# Reading an Interface: A Small Binder on a DsbA Family Protein

## The starting design and how it sits

The target is a DsbA family protein from Acetobacteraceae, possibly one domain of it. Proteins of this family are best known for handling disulfide bonds in other proteins.

Target sequence: MLTGLKAGEQVSMVDPVLRLASAHYGLVGRQGAARVYMVIDPLCPFSTRAFSTLRAAIEEGRIQLALVPISINDHENGGASTLAALELLSASAAEMGDTWRRISNLGHAEPDHTPNDTAQAALTLNLAAAHAIQMRGTPTFVWKDRLGVSRKEAGVPDDINQFLASLPPHE

The binder is a minibinder of 65 residues: two helices joined by a long loop rich in tyrosine and proline.

Starting binder sequence: MKLTPLEKLALEAAKEFVATFPTYREKMEKLVKEGKYPPGYYPAPYVDDELKRVKSGLKKLEKKQ

The predicted pose of the binder on its target:
Amino acid sequence: MLTGLKAGEQVSMVDPVLRLASAHYGLVGRQGAARVYMVIDPLCPFSTRAFSTLRAAIEEGRIQLALVPISINDHENGGASTLAALELLSASAAEMGDTWRRISNLGHAEPDHTPNDTAQAALTLNLAAAHAIQMRGTPTFVWKDRLGVSRKEAGVPDDINQFLASLPPHE
Amino acid sequence: MKLTPLEKLALEAAKEFVATFPTYREKMEKLVKEGKYPPGYYPAPYVDDELKRVKSGLKKLEKKQ
């Protein structure tokens, strides 16, 4: 919903789709499917539940997730979220989804994983991107709907079929 | 010149985050006090941890620059 914009109080008219397109993300699902950006904390149970809920749509080629790892739960888990996010960001774009499945099953990053400088820069970039789009929690979904309107939705879609119907036709 | 393209993007994004964070924090605190968001939806401790982490990343990138 874009009706709340006020000229003097909006520092920028940030299109969240464009902003997240410049973030560091992995890809899950086929090229050409409707892309949905998903900002996640890897150890957030709401994020992992949403990933499971969307699995059938991804496998059927109806969406491609662009996973944007951040860490927002360190306060609750002693920094485990940051370590998990860094491991996702160390994986290739193609491997990030499988890496996340493994980390969520373990409940933590691999103990011997050592993050590289590129992953740390990517986390910095992603945290800043989440701030710029005024994210309010994880998961946050960002996409262009079938009318070309950029959407931002916090939390798991209540009606997955209605969510999928709102997406542009796949190519 | 020493930074990769990803690191350049991260540097600029981190600068923007730090510059705009006080305004964002005030806005979120006001909305919570006004009852427009549930308490704890974006609680201050989690937001301060994010700021601390981005500042650490910014410092590393500036040092490498």

The poses and the binding outcomes discussed here are all computed predictions, and no experiment stands behind them.

In the starting pose, helix 1 of the binder lays Leu6, Leu9, Ala10 and Phe17 along a nonpolar strip of the target: Ala121, Ala122, Leu125, Leu127 and Ala128. Further along, the binder's Thr20 and Tyr24 meet target His131. The binder's loop gathers Tyr37, Tyr41 and Tyr42 around target Arg136, while its Tyr46 rests on target His75. On helix 2, binder Arg53 forms a salt bridge with target Asp74 and a hydrogen bond with target Thr82, Val54 sits against Leu127, and Lys60 bonds to Gln120.

Each step below changes the parent sequence, meaning the best design so far. Before reading each outcome, try to guess it.

## The loop around Arg136 and the helices beside it

Step 1 combines p.Glu7Ile, p.Phe21Tyr and p.Tyr42Phe. In the parent, Glu7 only grazes target Ala121 and Phe21 only grazes His131, while loop residue Tyr42 packs against Arg136. The triple change against the target: predicted strongly unfavorable. The starting design remains the parent. Phe42 now makes only light contact with Arg136, and the other two positions touch what they touched before. Losing the tyrosine hydroxyl may weaken the loop's hold, but so small a shift in contacts does not account for so large a drop.

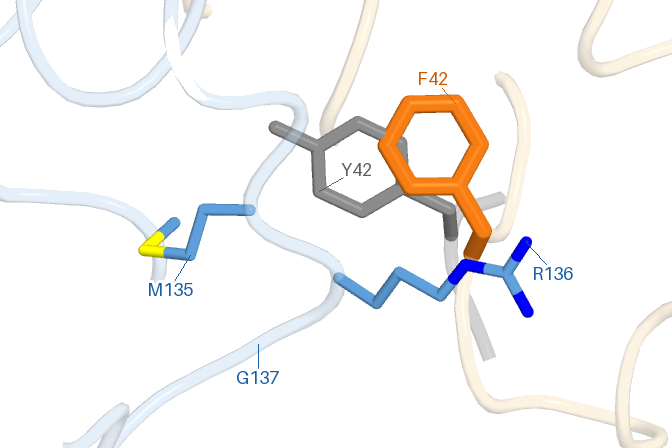
Close-up of p.Tyr42Phe near target Met135, Arg136 and Gly137, with the old side chain in gray, the new one in orange and the target's residues in blue. Dashes in these pictures mark polar contacts in a single prediction; the text follows the consensus of the predictions, so the two can differ.

Step 2 combines p.Met28His, p.Tyr41Phe and p.Arg53Ile. Met28, late in helix 1, lies lightly against target Arg136; Tyr41 packs on the same arginine; Arg53, on helix 2, holds Asp74 and Thr82 and also packs on Leu127. After these three changes, the binder likely binds much tighter, and the triple variant becomes the new parent. The pose shifts. Phe41 now reaches Arg136, Gly137, Ala154 and Gly155, and Ile53 packs on Leu123 and Leu127. A nonpolar side chain plausibly suits those two leucines, though the three changes arrive together and cannot be ranked here.

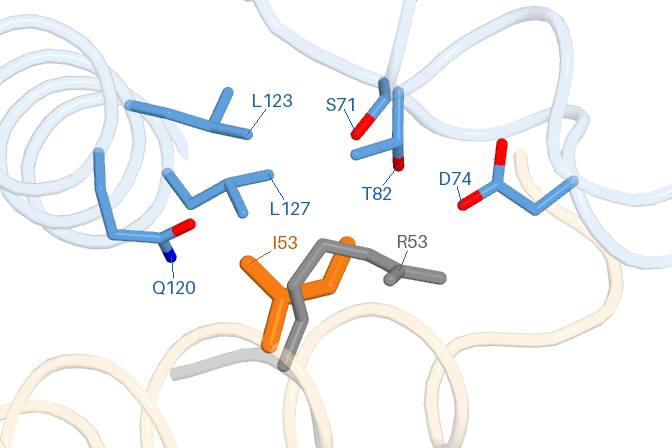
Close-up of p.Arg53Ile with target Ser71, Asp74, Thr82, Gln120, Leu123 and Leu127.

Step 3 combines p.Tyr24Phe, p.Ala44Val and p.Glu50Tyr. In the new parent, Tyr24 packs on target His131 and its side chain bonds to the backbone of Met135. Ala44, in the loop, packs on Ile72 and shares a backbone-to-backbone hydrogen bond with Arg136. Glu50, on helix 2, lies against Ile72 and Leu127. For this triple variant, binding to the target probably deteriorates badly, and the parent is kept. The model finds no placement it can trust, so there are no new contacts to read. Phenylalanine cannot make tyrosine's hydroxyl bond, which may contribute, but the changes are not separated.

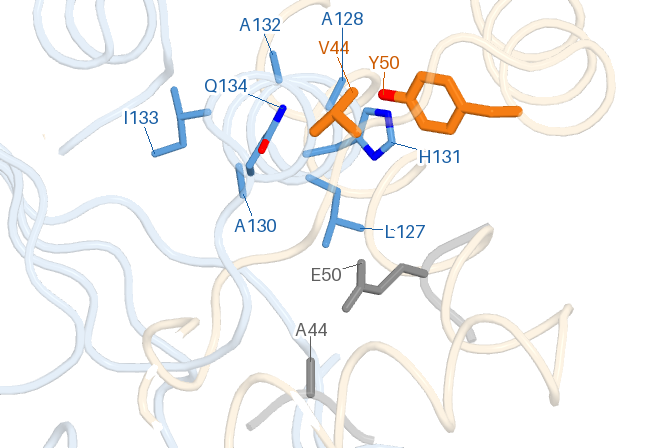
Close-up of p.Ala44Val and p.Glu50Tyr, the variant laid onto the earlier design's pose, with target residues including Leu127, His131 and Gln134.

Step 4 is a single change, p.Pro39Arg, in the loop, where Pro39 lightly brushes target Asp158. The predicted affinity of the variant, set against the parent sequence, comes out even, and the parent stays. Arg39 lies loosely near Gly155 and Val156 instead. Elsewhere, binder Glu16 gains a salt bridge with target Arg19, and His28 packs on Arg136. The position appears to sit at the rim, where even a large charged side chain matters little.

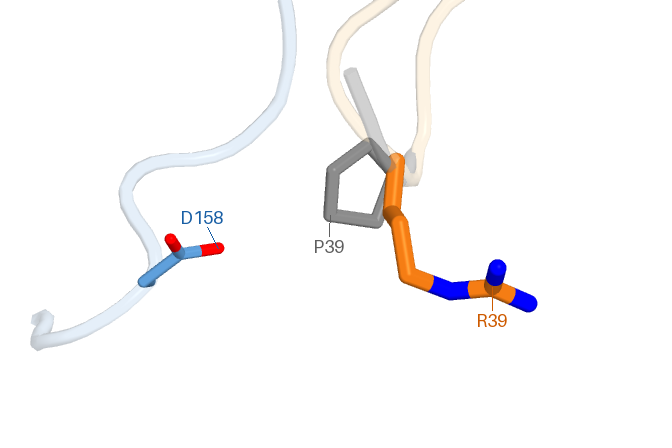
Close-up of p.Pro39Arg with target Asp158.

## Two helices against the nonpolar strip

Step 5 combines p.Glu16Lys, p.Gly57Glu and p.Leu61Met. Glu16, on helix 1, has no lasting contact in the parent. On helix 2, Gly57 lies lightly near target Gln120 and Thr124, and Leu61 near Ala121. The triple mutation is predicted to compromise affinity for the target severely, so the parent is unchanged. The modelled complex loses its definite arrangement, which leaves no contacts to compare. Lysine at 16 would bring a positive charge toward Arg19, a possible source of repulsion, but its share of the loss is unknown.

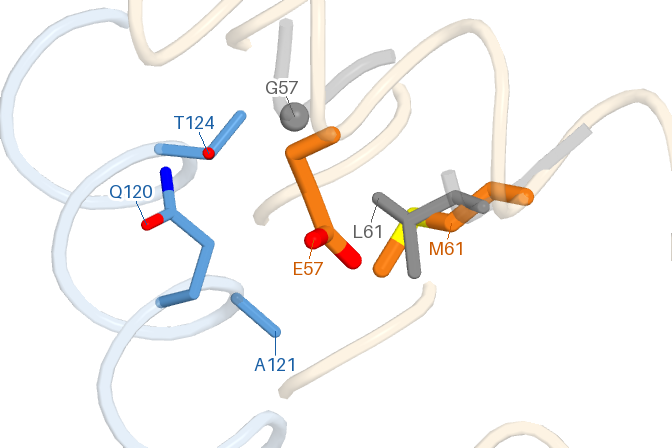
Close-up of p.Gly57Glu and p.Leu61Met, the variant laid onto the earlier design's pose, with target Gln120, Ala121 and Thr124.

Step 6 is p.Phe41Tyr, which restores the original loop residue within the newer parent. Phe41 packs on target Arg136, Gly137, Ala154 and Gly155. Logged: p.Phe41Tyr. Affinity for the target: predicted to be maintained. The parent keeps its phenylalanine. Tyr41 holds all four contacts, adds Thr138, and its side chain bonds to the backbone of Arg136 and Gly137. Either aromatic ring seems to serve, and the extra bonds bring no visible gain. This also suggests that p.Tyr41Phe is not the main source of the improvement in step 2.

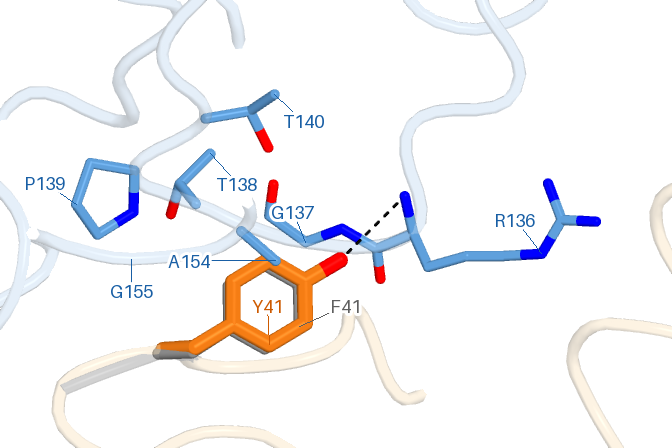
Close-up of p.Phe41Tyr with target residues including Arg136, Gly137, Thr138 and Ala154.

Step 7 combines p.Phe17Ile, p.Lys27Gln and p.Val54Ile. Phe17, on helix 1, packs on target Leu127, Ala128 and His131; Lys27 is loosely near Gln134; Val54, on helix 2, packs on Leu127. The triple change against the target: predicted highly unfavorable. The parent stands. The pose moves, Ile17 no longer reaches Leu127, and Ile54 still does. Binder Thr20 loses its bond to His131, and Leu31 and Phe41 both come away from Arg136. The smaller, non-aromatic side chain at 17 may fill its site less well, though it is only one of three changes.

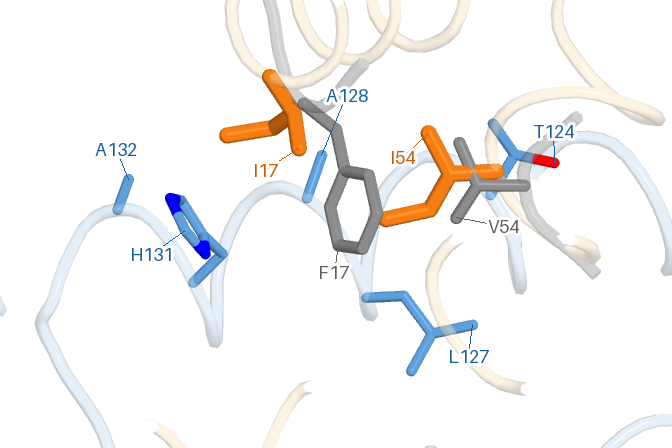
Close-up of p.Phe17Ile and p.Val54Ile with target Thr124, Leu127, Ala128, His131 and Ala132.

Step 8 is p.Asp49Tyr, at the start of helix 2, where the side chain of Asp49 bonds to the backbone of target His75. After p.Asp49Tyr, the binder likely binds far more loosely, and the parent is retained. Tyr49 packs on Asp74 and His75, but the hydrogen bond is gone. The loop also suffers: Phe41 leaves Ala154, and Tyr42 loses both target Phe46 and its backbone bond to Thr138. Bulk seems a poor replacement for a small, charged partner here.

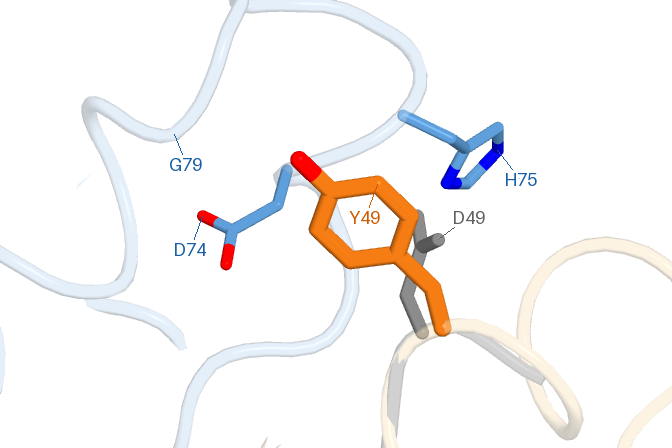
Close-up of p.Asp49Tyr with target Asp74, His75 and Gly79.

Step 9 is p.Glu50Gln, one position along, where Glu50 packs on target Ile72 and Leu127. For the p.Glu50Gln variant, binding to the target probably deteriorates, clearly but less drastically than in step 8. The parent continues. Gln50 keeps Leu127 and loses Ile72. In the loop, Tyr42 trades target Phe46 for Arg136, and Tyr46 gains a hydrogen bond to target Glu76. Glutamine is nearly the same size as glutamate, so the lost negative charge is the likelier cause.

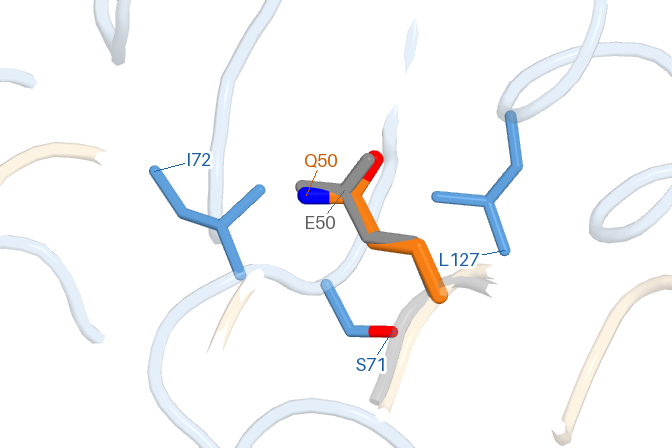
Close-up of p.Glu50Gln with target Ser71, Ile72 and Leu127.

## The end of helix 1 and its long inner face

Step 10 is p.Leu31Phe, near the end of helix 1, where Leu31 packs on target Arg136. The predicted affinity of the p.Leu31Phe variant, set against the parent sequence, comes out ahead, and the variant becomes the new parent. Phe31 packs on the same arginine. His28 joins it there, Phe41 gains Pro139, and binder Pro45 gains Ile72. An aromatic ring can sit well against arginine's positive charge, which plausibly helps.

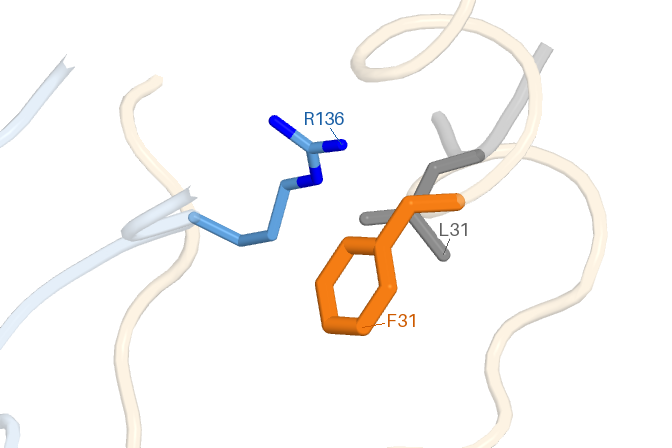
Close-up of p.Leu31Phe with target Arg136.

Step 11 combines p.Leu9Glu, p.Phe17Leu and p.Phe21Leu, all on helix 1. Leu9 packs on target Leu125, Phe17 on Leu127, Ala128 and His131, and Phe21 only skims His131. The triple mutation is predicted to compromise affinity for the target heavily; the parent holds its place. Glu9 still lies against Leu125, Leu17 loses Leu127, and Leu21 loses its faint contact. Thr20 again gives up its bond to His131. A charge set against a leucine is a likely cost, but the three changes cannot be told apart.

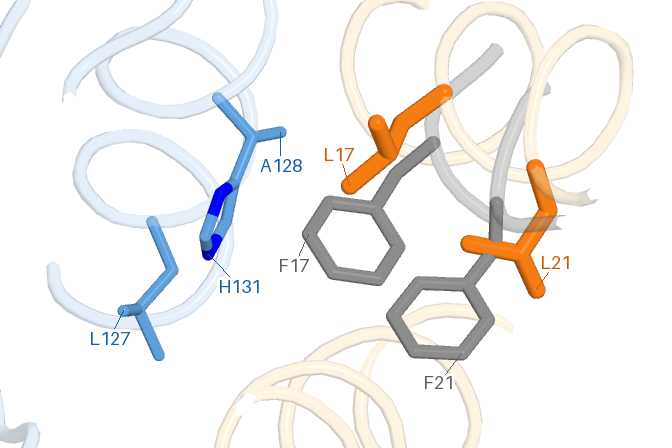
Close-up of p.Phe17Leu and p.Phe21Leu with target Leu127, Ala128 and His131.

Step 12 combines p.Ala13Gly, p.Glu16Asp and p.Gly40Asn. Ala13 sits loosely near target Arg19, Leu125 and Ala128; Glu16 now forms a salt bridge with Arg19; loop residue Gly40 is lightly placed near target Phe46, Pro139 and Gly155. Logged: p.Ala13Gly with p.Glu16Asp and p.Gly40Asn. Affinity for the target: predicted to be much worsened. The parent remains. No dependable pose emerges, so the contacts cannot say why. Glycine tends to loosen a helix and aspartate is shorter than glutamate; either could matter.

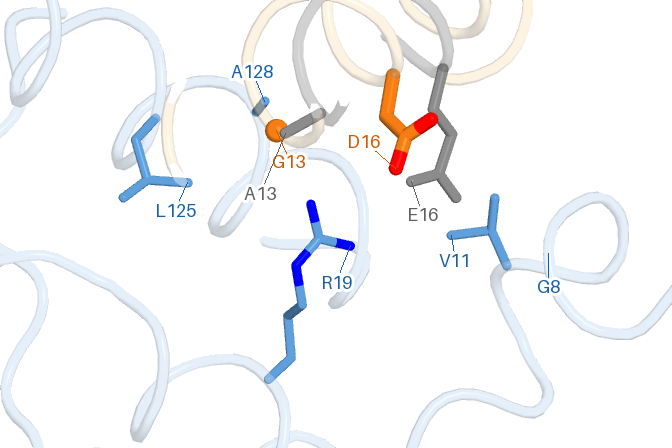
Close-up of p.Glu16Asp and p.Ala13Gly, the variant laid onto the earlier design's pose, with target Gly8, Val11, Arg19, Leu125 and Ala128.

Step 13 is p.Phe31Glu, which returns to the residue that packs on target Arg136. The p.Phe31Glu change against the target: predicted to have no real effect. The parent keeps Phe31. Glu31 still packs on Arg136 and adds a salt bridge, while His28 forms a hydrogen bond there. In exchange, Pro38 loses Ala154 and Pro45 loses Ile72. Opposite charge appears to pay about as well as an aromatic ring.

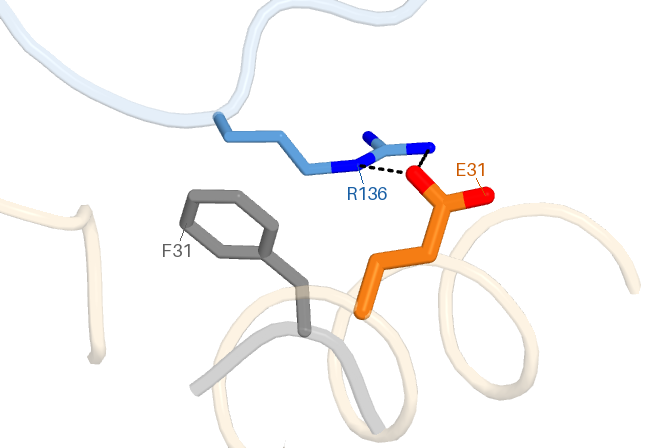
Close-up of p.Phe31Glu with target Arg136.

## Loop, helix 2 and the tight spot on helix 1

Step 14 combines p.Pro43Tyr, p.Glu50Met and p.Ile53Thr. Pro43 lies lightly near target Arg136 and Gly137, Glu50 packs on Ile72 and Leu127, and Ile53 on Leu123 and Leu127. After these changes, the binder likely binds much more loosely, and the parent is not replaced. The pose shifts. Tyr43 finds no lasting partner, Met50 adds His131, and Thr53 keeps both leucines. Phe41 loses Gly137 and Thr138. Threonine is more polar than isoleucine, which may suit the leucines less, but the contacts alone do not settle it.

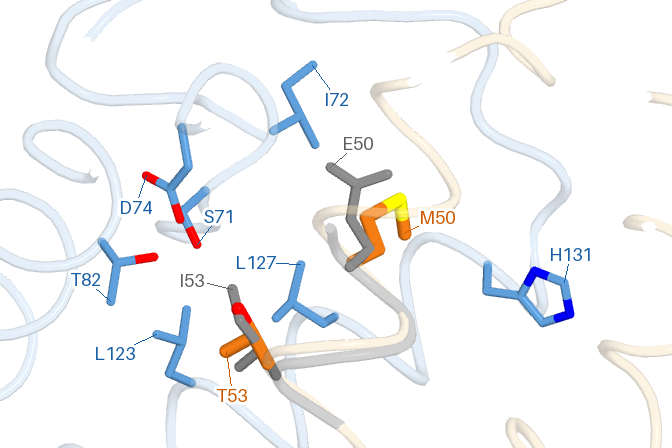
Close-up of p.Ile53Thr and p.Glu50Met with target residues including Ile72, Leu123, Leu127 and His131.

Step 15 combines p.Phe21Ile, p.Pro38Lys and p.Gly40Asn. Phe21 and Gly40 make only light contacts, while Pro38 packs on target Ala154. For this triple variant, binding to the target probably deteriorates sharply, and the parent stays in place. Lys38 leaves Ala154 and hovers near Met1, Asn40 touches nothing lasting, and Ile21 stays lightly against His131. Pro45 also loses Ile72 and Glu76. Trading a nonpolar contact for a loose charged side chain may hurt, though no single change can be blamed.

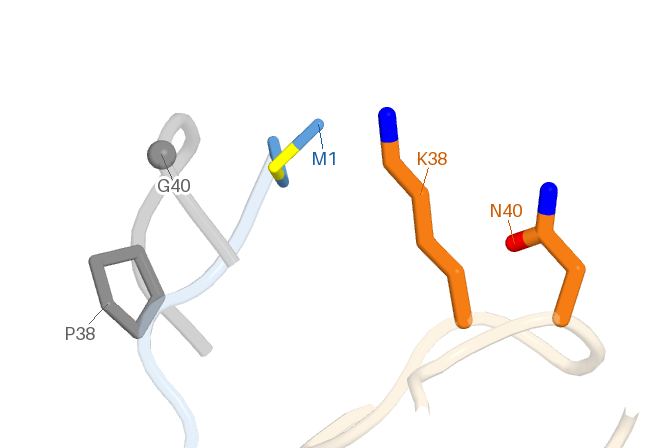
Close-up of p.Gly40Asn and p.Pro38Lys, the old binder laid onto the new pose, with target Met1.

Step 16 is p.Ala10Met, on helix 1, where Ala10 packs on target Ala121 and Leu125. The predicted affinity of the p.Ala10Met variant, set against the parent sequence, comes out far behind, so the parent persists. Met10 gains Ala122, yet Leu6 loses that same residue, Leu9 loses Leu125, and Ala44's backbone bond to Arg136 disappears. The larger side chain probably crowds out its neighbors.

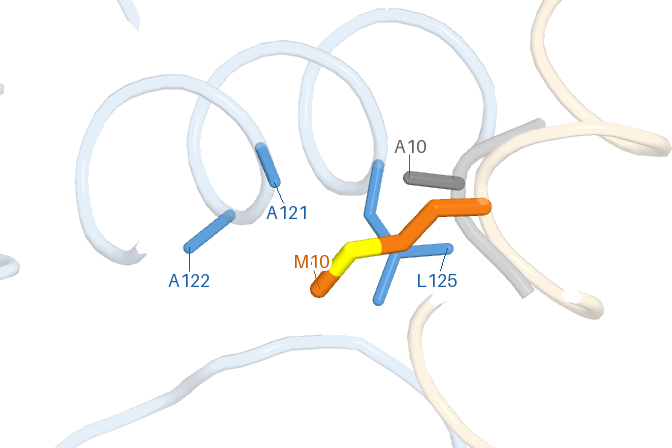
Close-up of p.Ala10Met with target Ala121, Ala122 and Leu125.

Step 17 is p.Ala44Lys, in the loop, where Ala44 packs on target Ile72 and keeps its backbone-to-backbone bond with Arg136. The p.Ala44Lys mutation is predicted to spare affinity for the target, and the parent keeps its alanine. Lys44 still packs on Ile72, adds Arg136, and preserves the backbone bond. Tyr24 gains Arg136, while Glu50 loses Ile72. Lysine's long nonpolar stretch may offset its like charge near arginine.

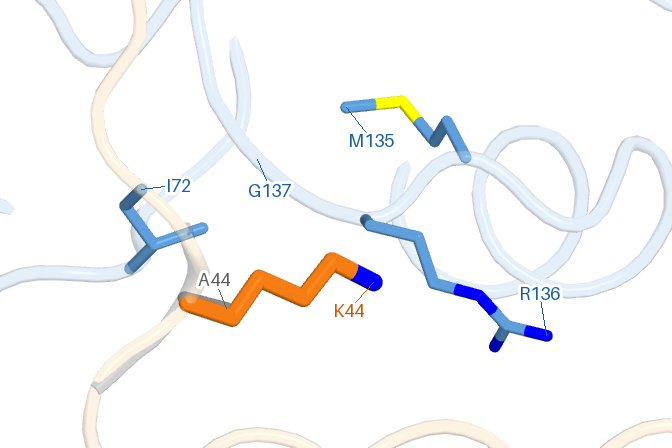
Close-up of p.Ala44Lys with target Ile72, Met135, Arg136 and Gly137.

The overall best is therefore the design that arises at step 10. It carries p.Met28His, p.Leu31Phe, p.Tyr41Phe and p.Arg53Ile, and it is predicted to bind far better than the starting design.

Final binder sequence: MKLTPLEKLALEAAKEFVATFPTYREKHEKFVKEGKYPPGFYPAPYVDDELKIVKSGLKKLEKKQ

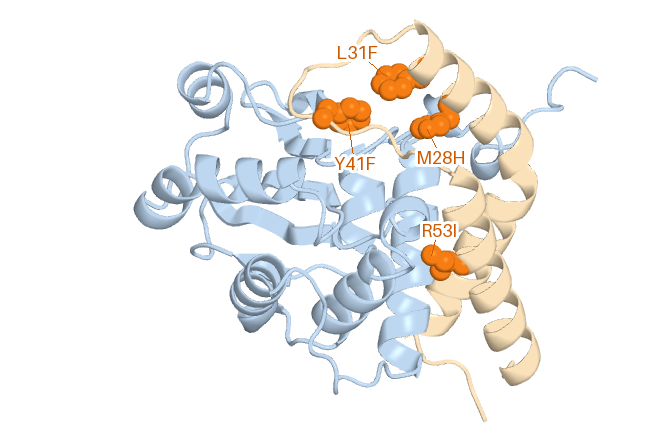
The whole final complex, with the target in pale blue, the binder in pale orange, and the side chains that differ from the start as orange spheres.

## What this target wants from a binder

Along the target's nonpolar strip, the predictions favor a close-fitting helix 1. Position 10 wants a small side chain; methionine alone costs a great deal. Leucine at 9 and phenylalanine at 17 look worth keeping, although their replacements are tried only in company.

Around target Arg136, the predictions favor an aromatic ring at 41, where phenylalanine and tyrosine come out level, and either phenylalanine or glutamate at 31. Tyrosines 24 and 42 are sensible to retain, with less certainty. Positions 39 and 44 each tolerate a long, positively charged side chain, so they are places to adjust other properties.

On helix 2, the predictions favor aspartate at 49, for its bond to the backbone of target His75, and glutamate at 50, since even glutamine weakens the design. Isoleucine at 53 suits the leucines beneath it, though it arrives with two other changes.

What to avoid is bulk at 10 or in place of Asp49, and loss of charge at 50. More tentatively, avoid a charge at 9, a smaller side chain at 17, and lysine at 16, near target Arg19. Many of the steep losses come from several changes made together, so testing those changes singly is the natural way to learn more.